The target is a DUF3489 domain-containing protein from the Cyanobacteriota/Melainabacteria group.

Target sequence: MSDLEESPAEKKPSAAKPPAEKNPADNKVVKLLDKNPLGMTLPEMAGGVRQMKKIRILRPILGEAIRSGLVMPVSQRAGHTVYRLVKYLGPR

Starting nanobody, numbered sequentially along the chain: QVKLEESGGGLVQAGGSLRLSCAASERIFDDIYVAWFRQAPGAEREFVAVINRTGNITYYADSVKGRFTISRDNAKVTVYLQMNNLKREDTAVYFCAVEDDPYLSISERDYQYWGQGTQVTVSS

Backbone model:
């Protein structure tokens, strides 16, 4: 039990950000992109463009990785944005 | 519903500068991304630049990198595109767009709200 602030709908306006993401590098998208240094699109991360439920689940996870400064867009492939880990990008 | 209005377009000589503004009808949205796209006559609309809510994450198309700067005013729901060293190939209608989803994208298909566009024409 890492965090007991499971209160109402808005459990911590200024406090932690549940679900308690303790280490940004433990983000599922970050791990996928670390294994794919040249980048992936969101459908590729989900296993295909028809994986609508997985894509929907991954969107906020990708968003958190971007907000944490670990992931950035780099190009487009088949009309979808390609993302890479920032550590694999040159100076911005 | 977000209402966007671009301004600042016009006619400018090559090598010149313009600053475009994109005003939103609503206050600053947390986790919202604002992007500029442009469309030259007879061409597909293309990504130019994108900025997040706090302004600390930006991304630029290769064709404008080093010449254009996207920024925002923290006190207002306004995003700017400073365009320097303008070239003839920069001639286009420039659109600002807002992504309703909380992730950064450079794909026009991910943007739900668009302004009407402002014309930028770069002469010789």
């Amino acid at each position: 039990m890492s965090d007991l602030e499971e209160s109402p709908a808005e459990k911590k306006p200024s406090a932690a950000k549940p679900p308690a993401e303790k280490n940004p590098a433990d983000n599922k998208v970050v791990k996928l992109l670390d294994k794919n240094p040249l980048g992936m699109t969101l459908p590729e991360m989900a296993g295909g463009v028809r994986q609508m439920k997985k894509i929907r689940i991954l969107r906020p996870i990708l968003g958190e990785a971007i907000r944490s400064g670990l992931v950035m867009p780099v190009s487009q492939r088949a009309g979808h944005t390609v993302y890479r880990l920032v550590k694999y990008l040159g100076p911005r | 519903q977000v209402k966007l209005e671009e301004s600042g377009g016009g006619l400018v000589q090559a090598g010149g500068s313009l600053r475009l503004s994109c005003a939103a009808s609503e206050r600053i949205f947390d986790d919202i991304y604002v992007a500029w796209f442009r469309q030259a006559p007879g061409a597909e609309r293309e990504f130019v630049a994108v900025i997040n809510r706090t302004g600390n994450i930006t991304y630029y198309a290769d064709s404008v990198k080093g010449r254009f700067t996207i920024s925002r005013d923290n006190a207002k729901v306004t995003v700017y595109l400073q365009m320097n060293n303008l070239k003839r190939e920069d001639t286009a209608v420039y659109f600002c767009a807002v992504e309703d989803d909380p992730y950064l994208s450079i794909s026009e298909r991910d943007y739900q709200y668009w302004g009407q566009g402002t014309q930028v024409t770069v002469s010789s």

All structures and binding effects here come from computer prediction, not laboratory measurement.

Q: Does Y59F+I106V improve complementarity with the target?

A: No, predicted binding worsens, and the starting design remains the baseline. The swaps remove a hydroxyl from the binder's CDR2 and a methyl group from its CDR3. Neither design has a reliable modelled pose, so contacts cannot explain the difference.

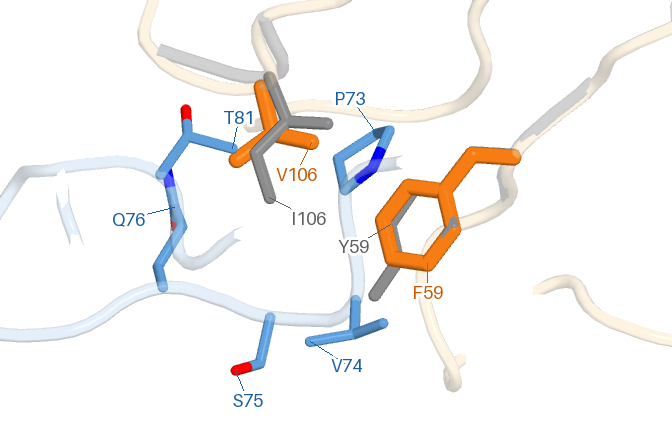
Y59F+I106V near target Pro73 and Thr81, with the old binder overlaid on the new pose, old side chains in gray, new ones in orange and target residues in blue. Here and below, any dashes link polar atoms that lie close in one sampled model; only those that persist from model to model count as bonds in the text.

Q: Is the P102G variant worth pursuing for binding?

A: Yes, it is predicted to bind better and becomes the baseline. A credible pose emerges, in which the backbone of CDR3 Gly102 hydrogen-bonds to Arg67 on a target helix. Replacing proline's rigid ring with glycine may let the loop settle against that surface.

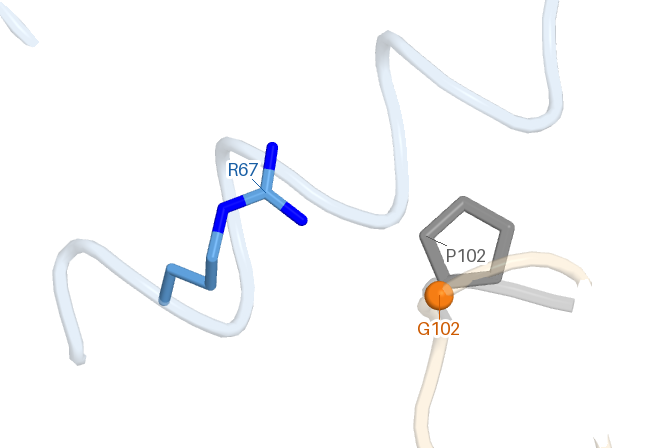
P102G beside target Arg67.

Q: Is Y103T+L104M worth synthesizing, judging by its predicted affinity?

A: Likely so: predicted binding improves greatly, and both CDR3 swaps carry forward. Thr103 keeps the tyrosine's contacts with target Arg59 and Leu62 and adds a backbone hydrogen bond to target Tyr83. Met104 loses the leucine's backbone bond to Tyr83 but adds target Met72 to its contacts with Ile66 and Pro73, a nonpolar patch suited to a flexible, greasy side chain.

Elsewhere, binder Asp101 now rests against target Arg59, and binder Lys65 no longer sits near the like-charged target Arg92. Neither swap can take the credit alone.

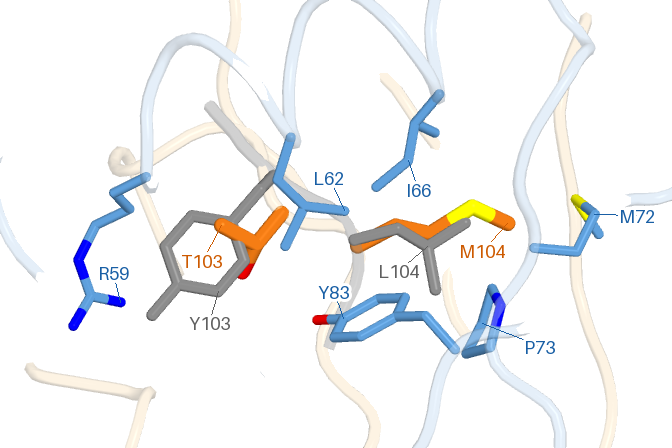
Y103T+L104M among target Arg59, Leu62, Ile66, Met72, Pro73 and Tyr83, with the old binder overlaid on the new pose.

Q: Where does the R109N variant land relative to the baseline?

A: Far below it in predicted binding, so Arg109 stays. This CDR3 arginine lies against target Gly79 and His80, where a loop meets a strand. With asparagine there is no dependable pose, perhaps because it cannot match arginine's reach or charge.

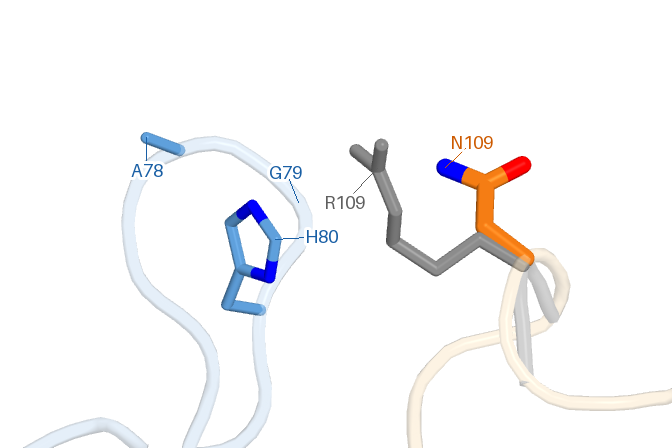
R109N overlaid on the baseline pose near target Ala78, Gly79 and His80.

Q: Does Y59R+R109Y make the binder less effective?

A: Yes, it is predicted to be much less effective and is dropped. In the baseline, binder Tyr59 covers target Met72 and Pro73 and hydrogen-bonds to the Pro73 backbone. The variant puts a charge at that nonpolar site, removes Arg109 and has no reliable pose. Either swap could be responsible.

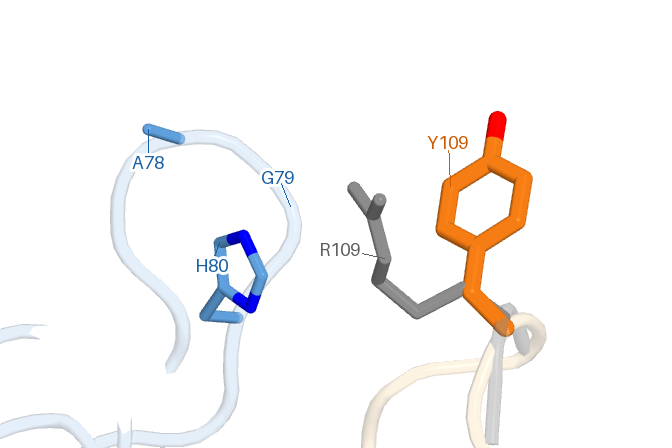
R109Y overlaid on the baseline pose near target Gly79 and His80.

Q: Does S107N improve the fit at the interface?

A: No, modelled binding worsens, and the baseline stands. CDR3 Ser107 hydrogen-bonds to the side chains of target Gln76 and Thr81 and to the backbone at Gly79 and Thr81. Asparagine keeps the Gln76 and Gly79 bonds and leans on Gln76, but holds Thr81 only through its own backbone. The site may be too snug for a larger side chain.

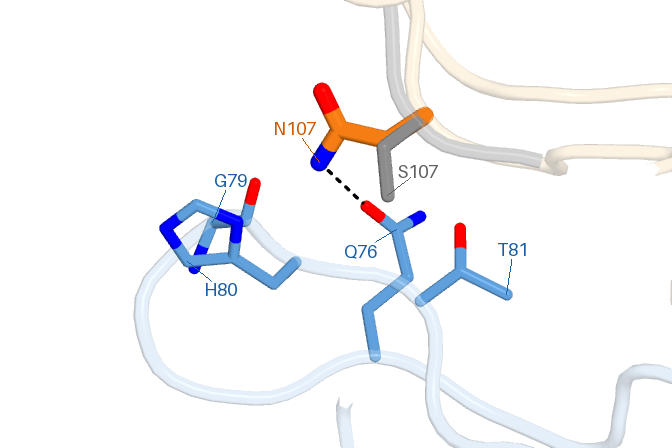
S107N among target Gln76, Gly79, His80 and Thr81.

Q: Is the D30N+R109G variant worth pursuing?

A: No, it is expected to bind far worse and is set aside. Position 30, in CDR1, makes no lasting target contact with either residue. Gly109 gives up the arginine's contacts with target Gly79 and His80, and binder Met104 loses target Met72. Given the R109N result, the missing arginine is the likelier cause.

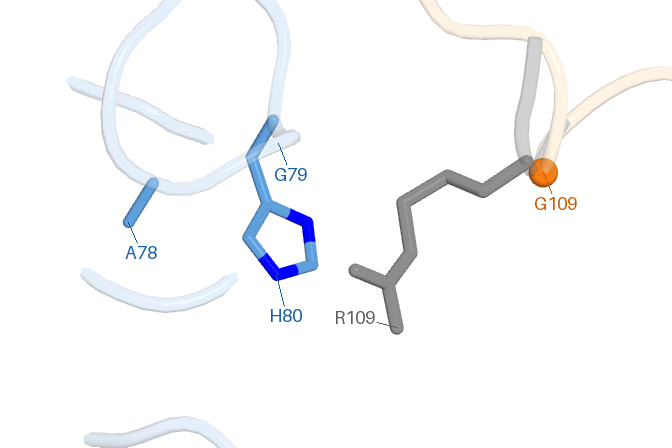
R109G near target Ala78, Gly79 and His80.

Q: Is S105Y+I106H worth making if the goal is higher predicted affinity?

A: No, it is predicted to bind much worse, and the baseline is kept. In CDR3, Ser105 hydrogen-bonds to target Thr81. Ile106 nestles among target Pro73, Ser75, Gln76 and Thr81 while its backbone bonds to the last two. The variant has no trustworthy pose, suggesting that one or both rings disrupt this close fit against the target's strands.

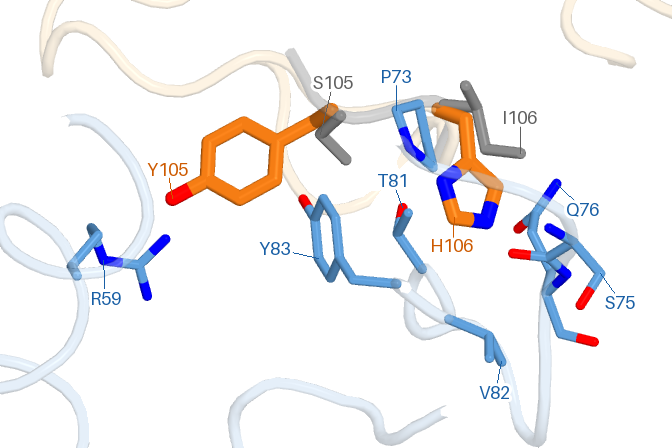
S105Y+I106H overlaid on the baseline pose near target Pro73, Ser75, Gln76 and Thr81.

Q: Where does G102T+D110Q land against the baseline?

A: Far below it in predicted binding, so neither CDR3 swap is kept. Gly102 grazes target Gly63 and Ile66, and threonine also brushes Arg59, Pro60 and Arg67. Asp110 only skims target Thr81, whereas Gln110 hydrogen-bonds to target Arg59. These added contacts do not explain the drop, though lost flexibility or lost negative charge might.

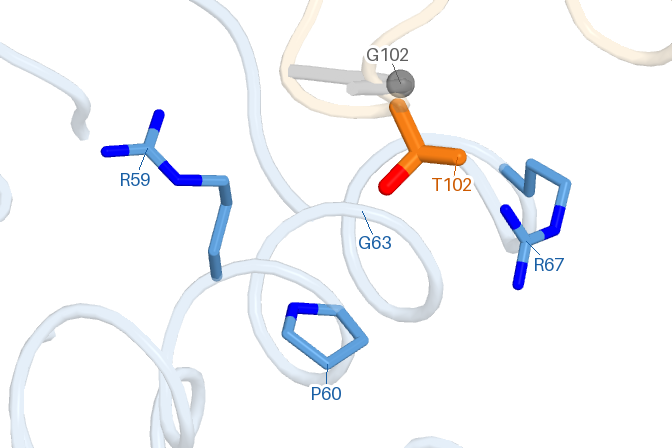
G102T beside target Arg59, Pro60, Gly63 and Arg67.

Q: Does Y33F render the binder less effective?

A: No, it is predicted to be about equally effective, and the baseline keeps Tyr33. Either ring at this CDR1 position makes only glancing contact with target Ile66, so the hydroxyl appears to contribute little.

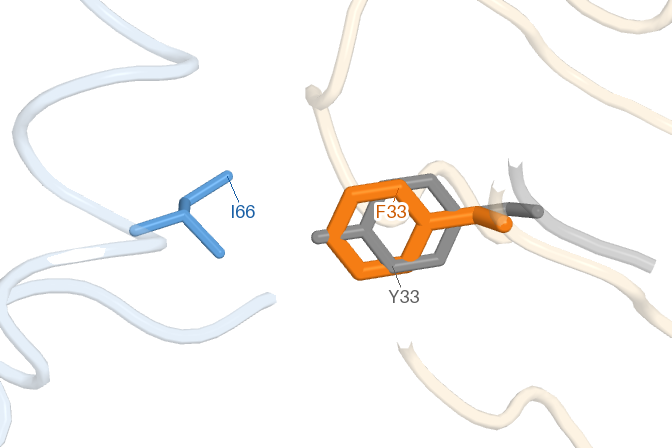
Y33F beside target Ile66.

Q: Does D31I+S107N improve complementarity?

A: No, predicted binding falls sharply, and the variant is discarded. CDR1 Asp31 has no persistent target contact in this baseline, while Ser107 bonds to target Gln76, Gly79 and Thr81. S107N alone was a milder setback that kept a pose, and here none is reliable. Replacing Asp31 therefore seems to add harm, although its contacts do not show why.

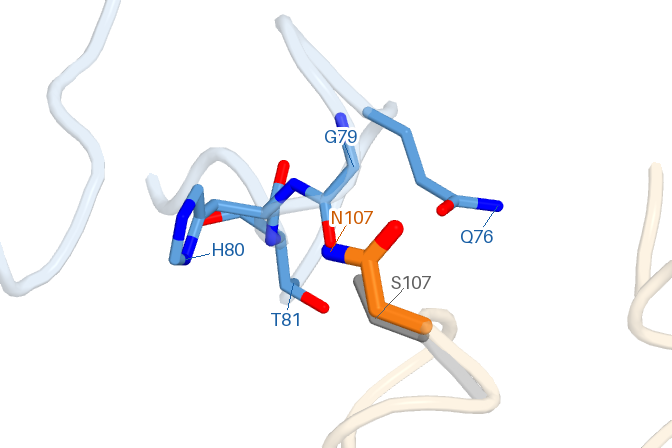
S107N overlaid on the baseline pose near target Gln76, Gly79 and Thr81.

Q: Is T103I+R109G worth pursuing for binding?

A: No, it binds worse in the prediction and is not adopted. Ile103 still touches target Arg59 and Leu62, but the backbone bond to target Tyr83 passes to binder Met104. Gly109 loses the contacts with target Gly79 and His80, and binder Ile106 loses its backbone bond to target Gln76. With arginine gone too, the effect of Ile103 itself is unclear.

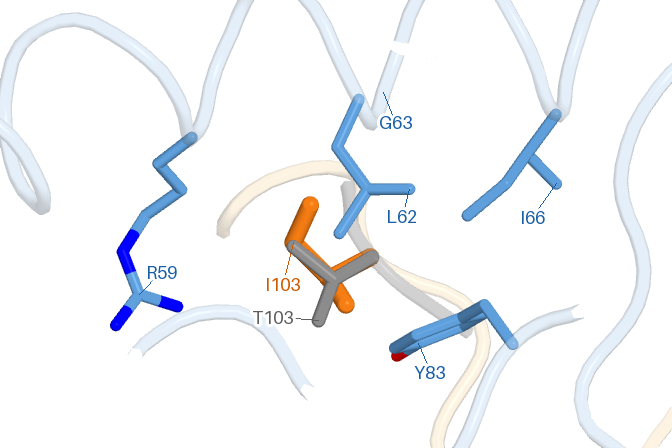
T103I among target Arg59, Leu62, Ile66 and Tyr83.

Q: Is G102L+S105L worth synthesizing, going by its computed affinity?

A: No, it is expected to bind far worse, leaving the baseline in place. One leucine adds bulk where Gly102 skims target Gly63 and Ile66, and the other removes the hydroxyl of Ser105, a hydrogen-bond partner of target Thr81. No convincing pose remains, possibly through crowding at either site.

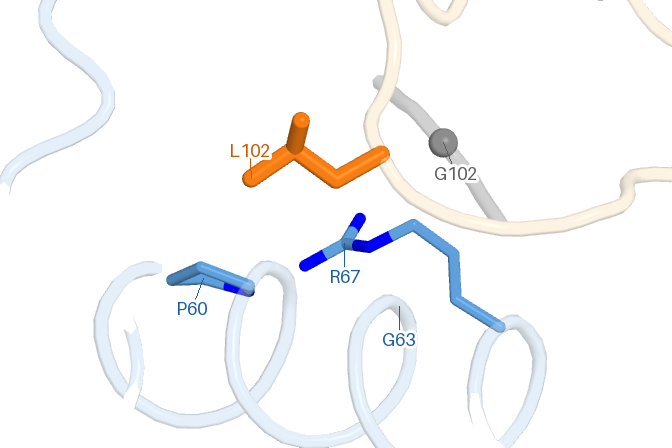
G102L overlaid on the baseline pose near target Pro60, Gly63 and Arg67.

Q: Where does M104K+R109Y stand relative to the baseline?

A: Far below it in modelled binding, and it goes no further. Lysine brings a charge to where Met104 meets the target's nonpolar Ile66, Met72 and Pro73, while tyrosine replaces the arginine at target Gly79 and His80. Both could hurt, and without a reliable pose their shares are unknown.

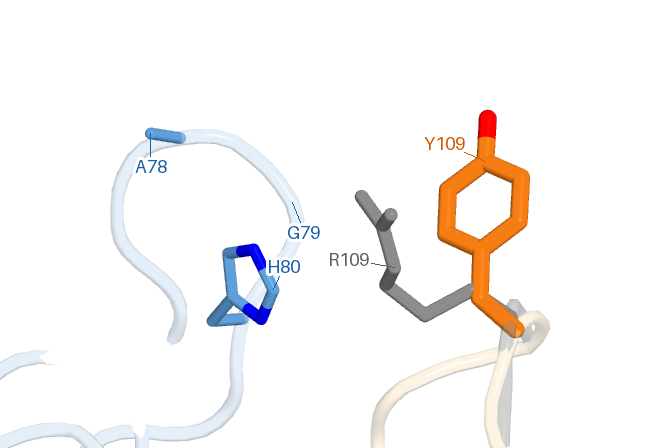
R109Y overlaid on the baseline pose near target Ala78, Gly79 and His80.

Q: Does R109S make the binder less effective?

A: Yes, much less so in the prediction, and Arg109 is retained. As with asparagine, this single swap leaves no dependable pose. A short polar side chain apparently cannot stand in for arginine against target Gly79 and His80.

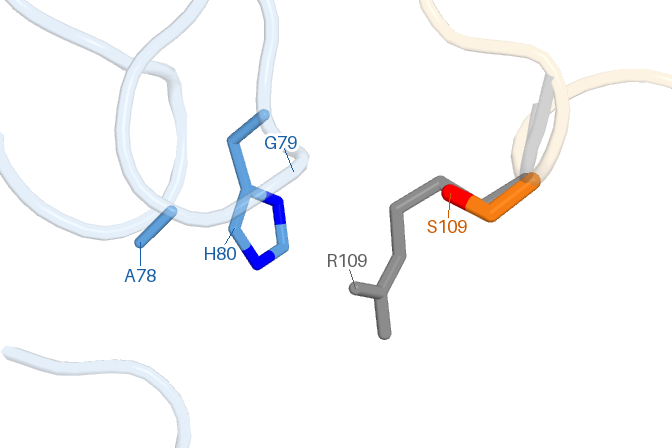
R109S overlaid on the baseline pose near target Gly79 and His80.

Q: Does I57L improve complementarity at the interface?

A: Yes, predicted binding improves, and this becomes the baseline. In CDR2, Ile57 has no stable target contact, whereas Leu57 rests against target Ile66. The two residues are the same size, but leucine branches farther from the backbone, which may help it reach this hydrophobic spot.

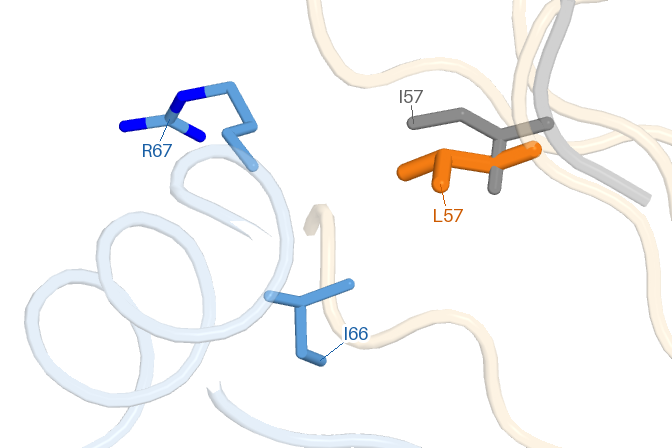
I57L beside target Ile66 and Arg67.

Q: Is the D100E+S107A variant worth pursuing?

A: Yes, it is predicted to bind better, and both CDR3 swaps join the baseline. Neither acid at position 100 holds a steady target contact. Ala107 gives up serine's side-chain hydrogen bonds but keeps the backbone bond to target Thr81 and sits against target His80. Together with S107N, this suggests that small size matters more here than polarity, though D100E may contribute to the gain.

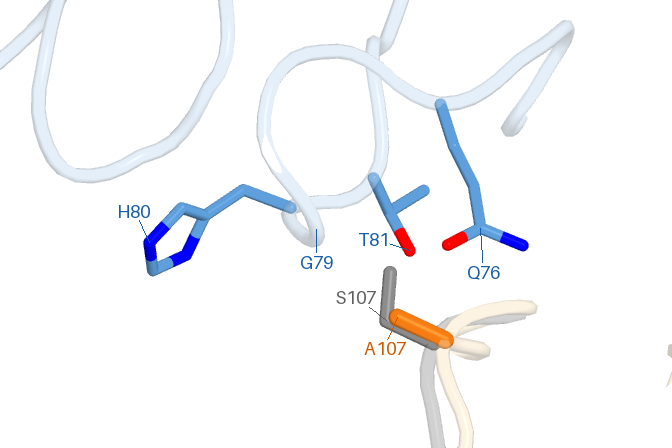
S107A among target Gln76, Gly79, His80 and Thr81.

Q: Is D31A+M104L worth making if the aim is stronger predicted binding?

A: No, it is expected to bind far worse, so the baseline holds. Binder Asp31 by now forms a salt bridge with target Arg67, which alanine cannot make. Leu104 touches the same target residues as methionine: Ile66, Met72 and Pro73. The lost salt bridge is the more visible explanation, but the swaps are not tested separately.

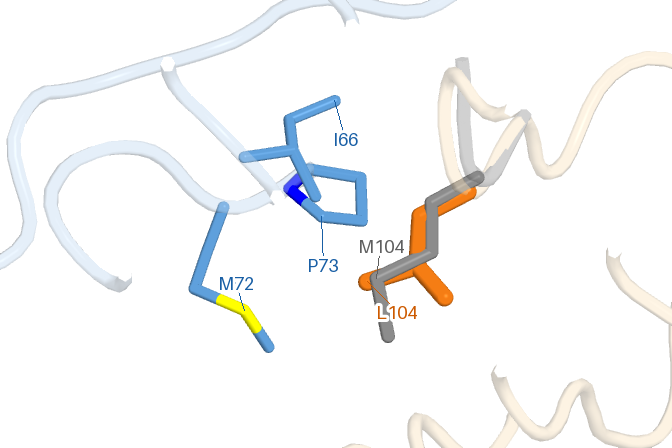
M104L against target Ile66, Met72 and Pro73.

Q: Where does the L57D variant land relative to the baseline?

A: Far below it in predicted binding, so Leu57 stays. Aspartate loses the contact with target Ile66, and binder Thr103 no longer rests on target Arg59. A short, charged side chain seems poorly matched to this hydrophobic site.

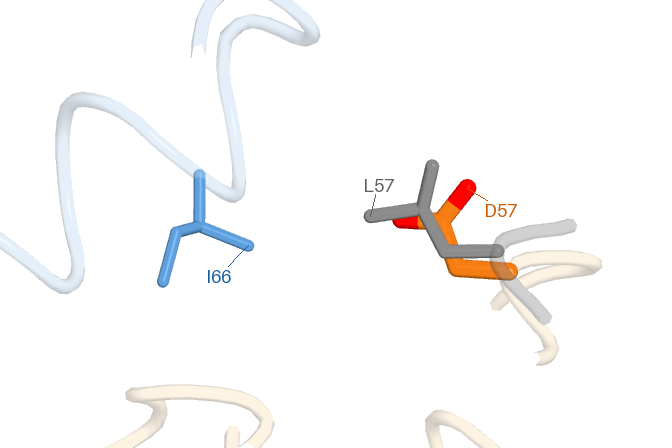
L57D beside target Ile66.

The best design carries I57L+D100E+P102G+Y103T+L104M+S107A. It has a confidently modelled interface and is predicted to bind far better than the start.

Final sequence: QVKLEESGGGLVQAGGSLRLSCAASERIFDDIYVAWFRQAPGAEREFVAVINRTGNLTYYADSVKGRFTISRDNAKVTVYLQMNNLKREDTAVYFCAVEEDGTMSIAERDYQYWGQGTQVTVSS

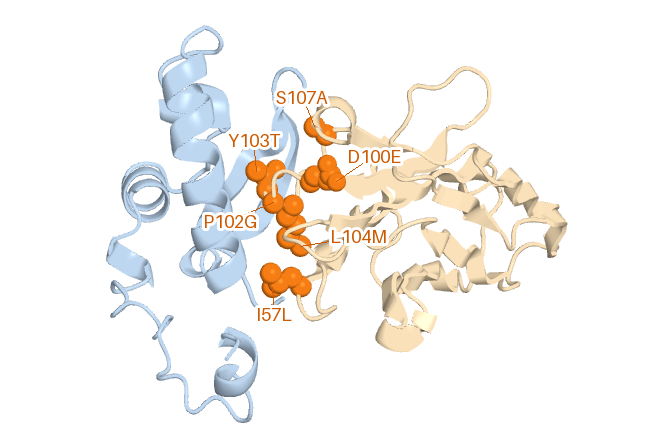
The final complex, with the target in pale blue, the binder in pale orange and side chains that differ from the start as orange spheres.

The predictions favor a binder whose CDR3 spans the target's helical face and neighboring strands. The target's Ile66, Met72 and Pro73 suit hydrophobic partners, supplied by binder Leu57, Met104 and Tyr59, the last also bonding to the target's Val74 backbone. Along the strands, binder Ser105, Ile106 and a small residue at 107 all hydrogen-bond to target Thr81, the latter two through their backbones. Binder Thr103 links target Arg59 and Leu62 with Tyr83.

The predictions also favor glycine at binder position 102, acidic Asp31 and Asp101 facing target Arg67 and Arg59 respectively, and Arg109 against target His80. The clearest things to avoid are replacing Arg109 and putting aspartate at 57, asparagine at 107 or proline at 102. Charges at 59 or 104, bulky residues at 102 or 105, histidine at 106 and loss of Asp31 also look unfavorable, though that evidence comes only from paired swaps.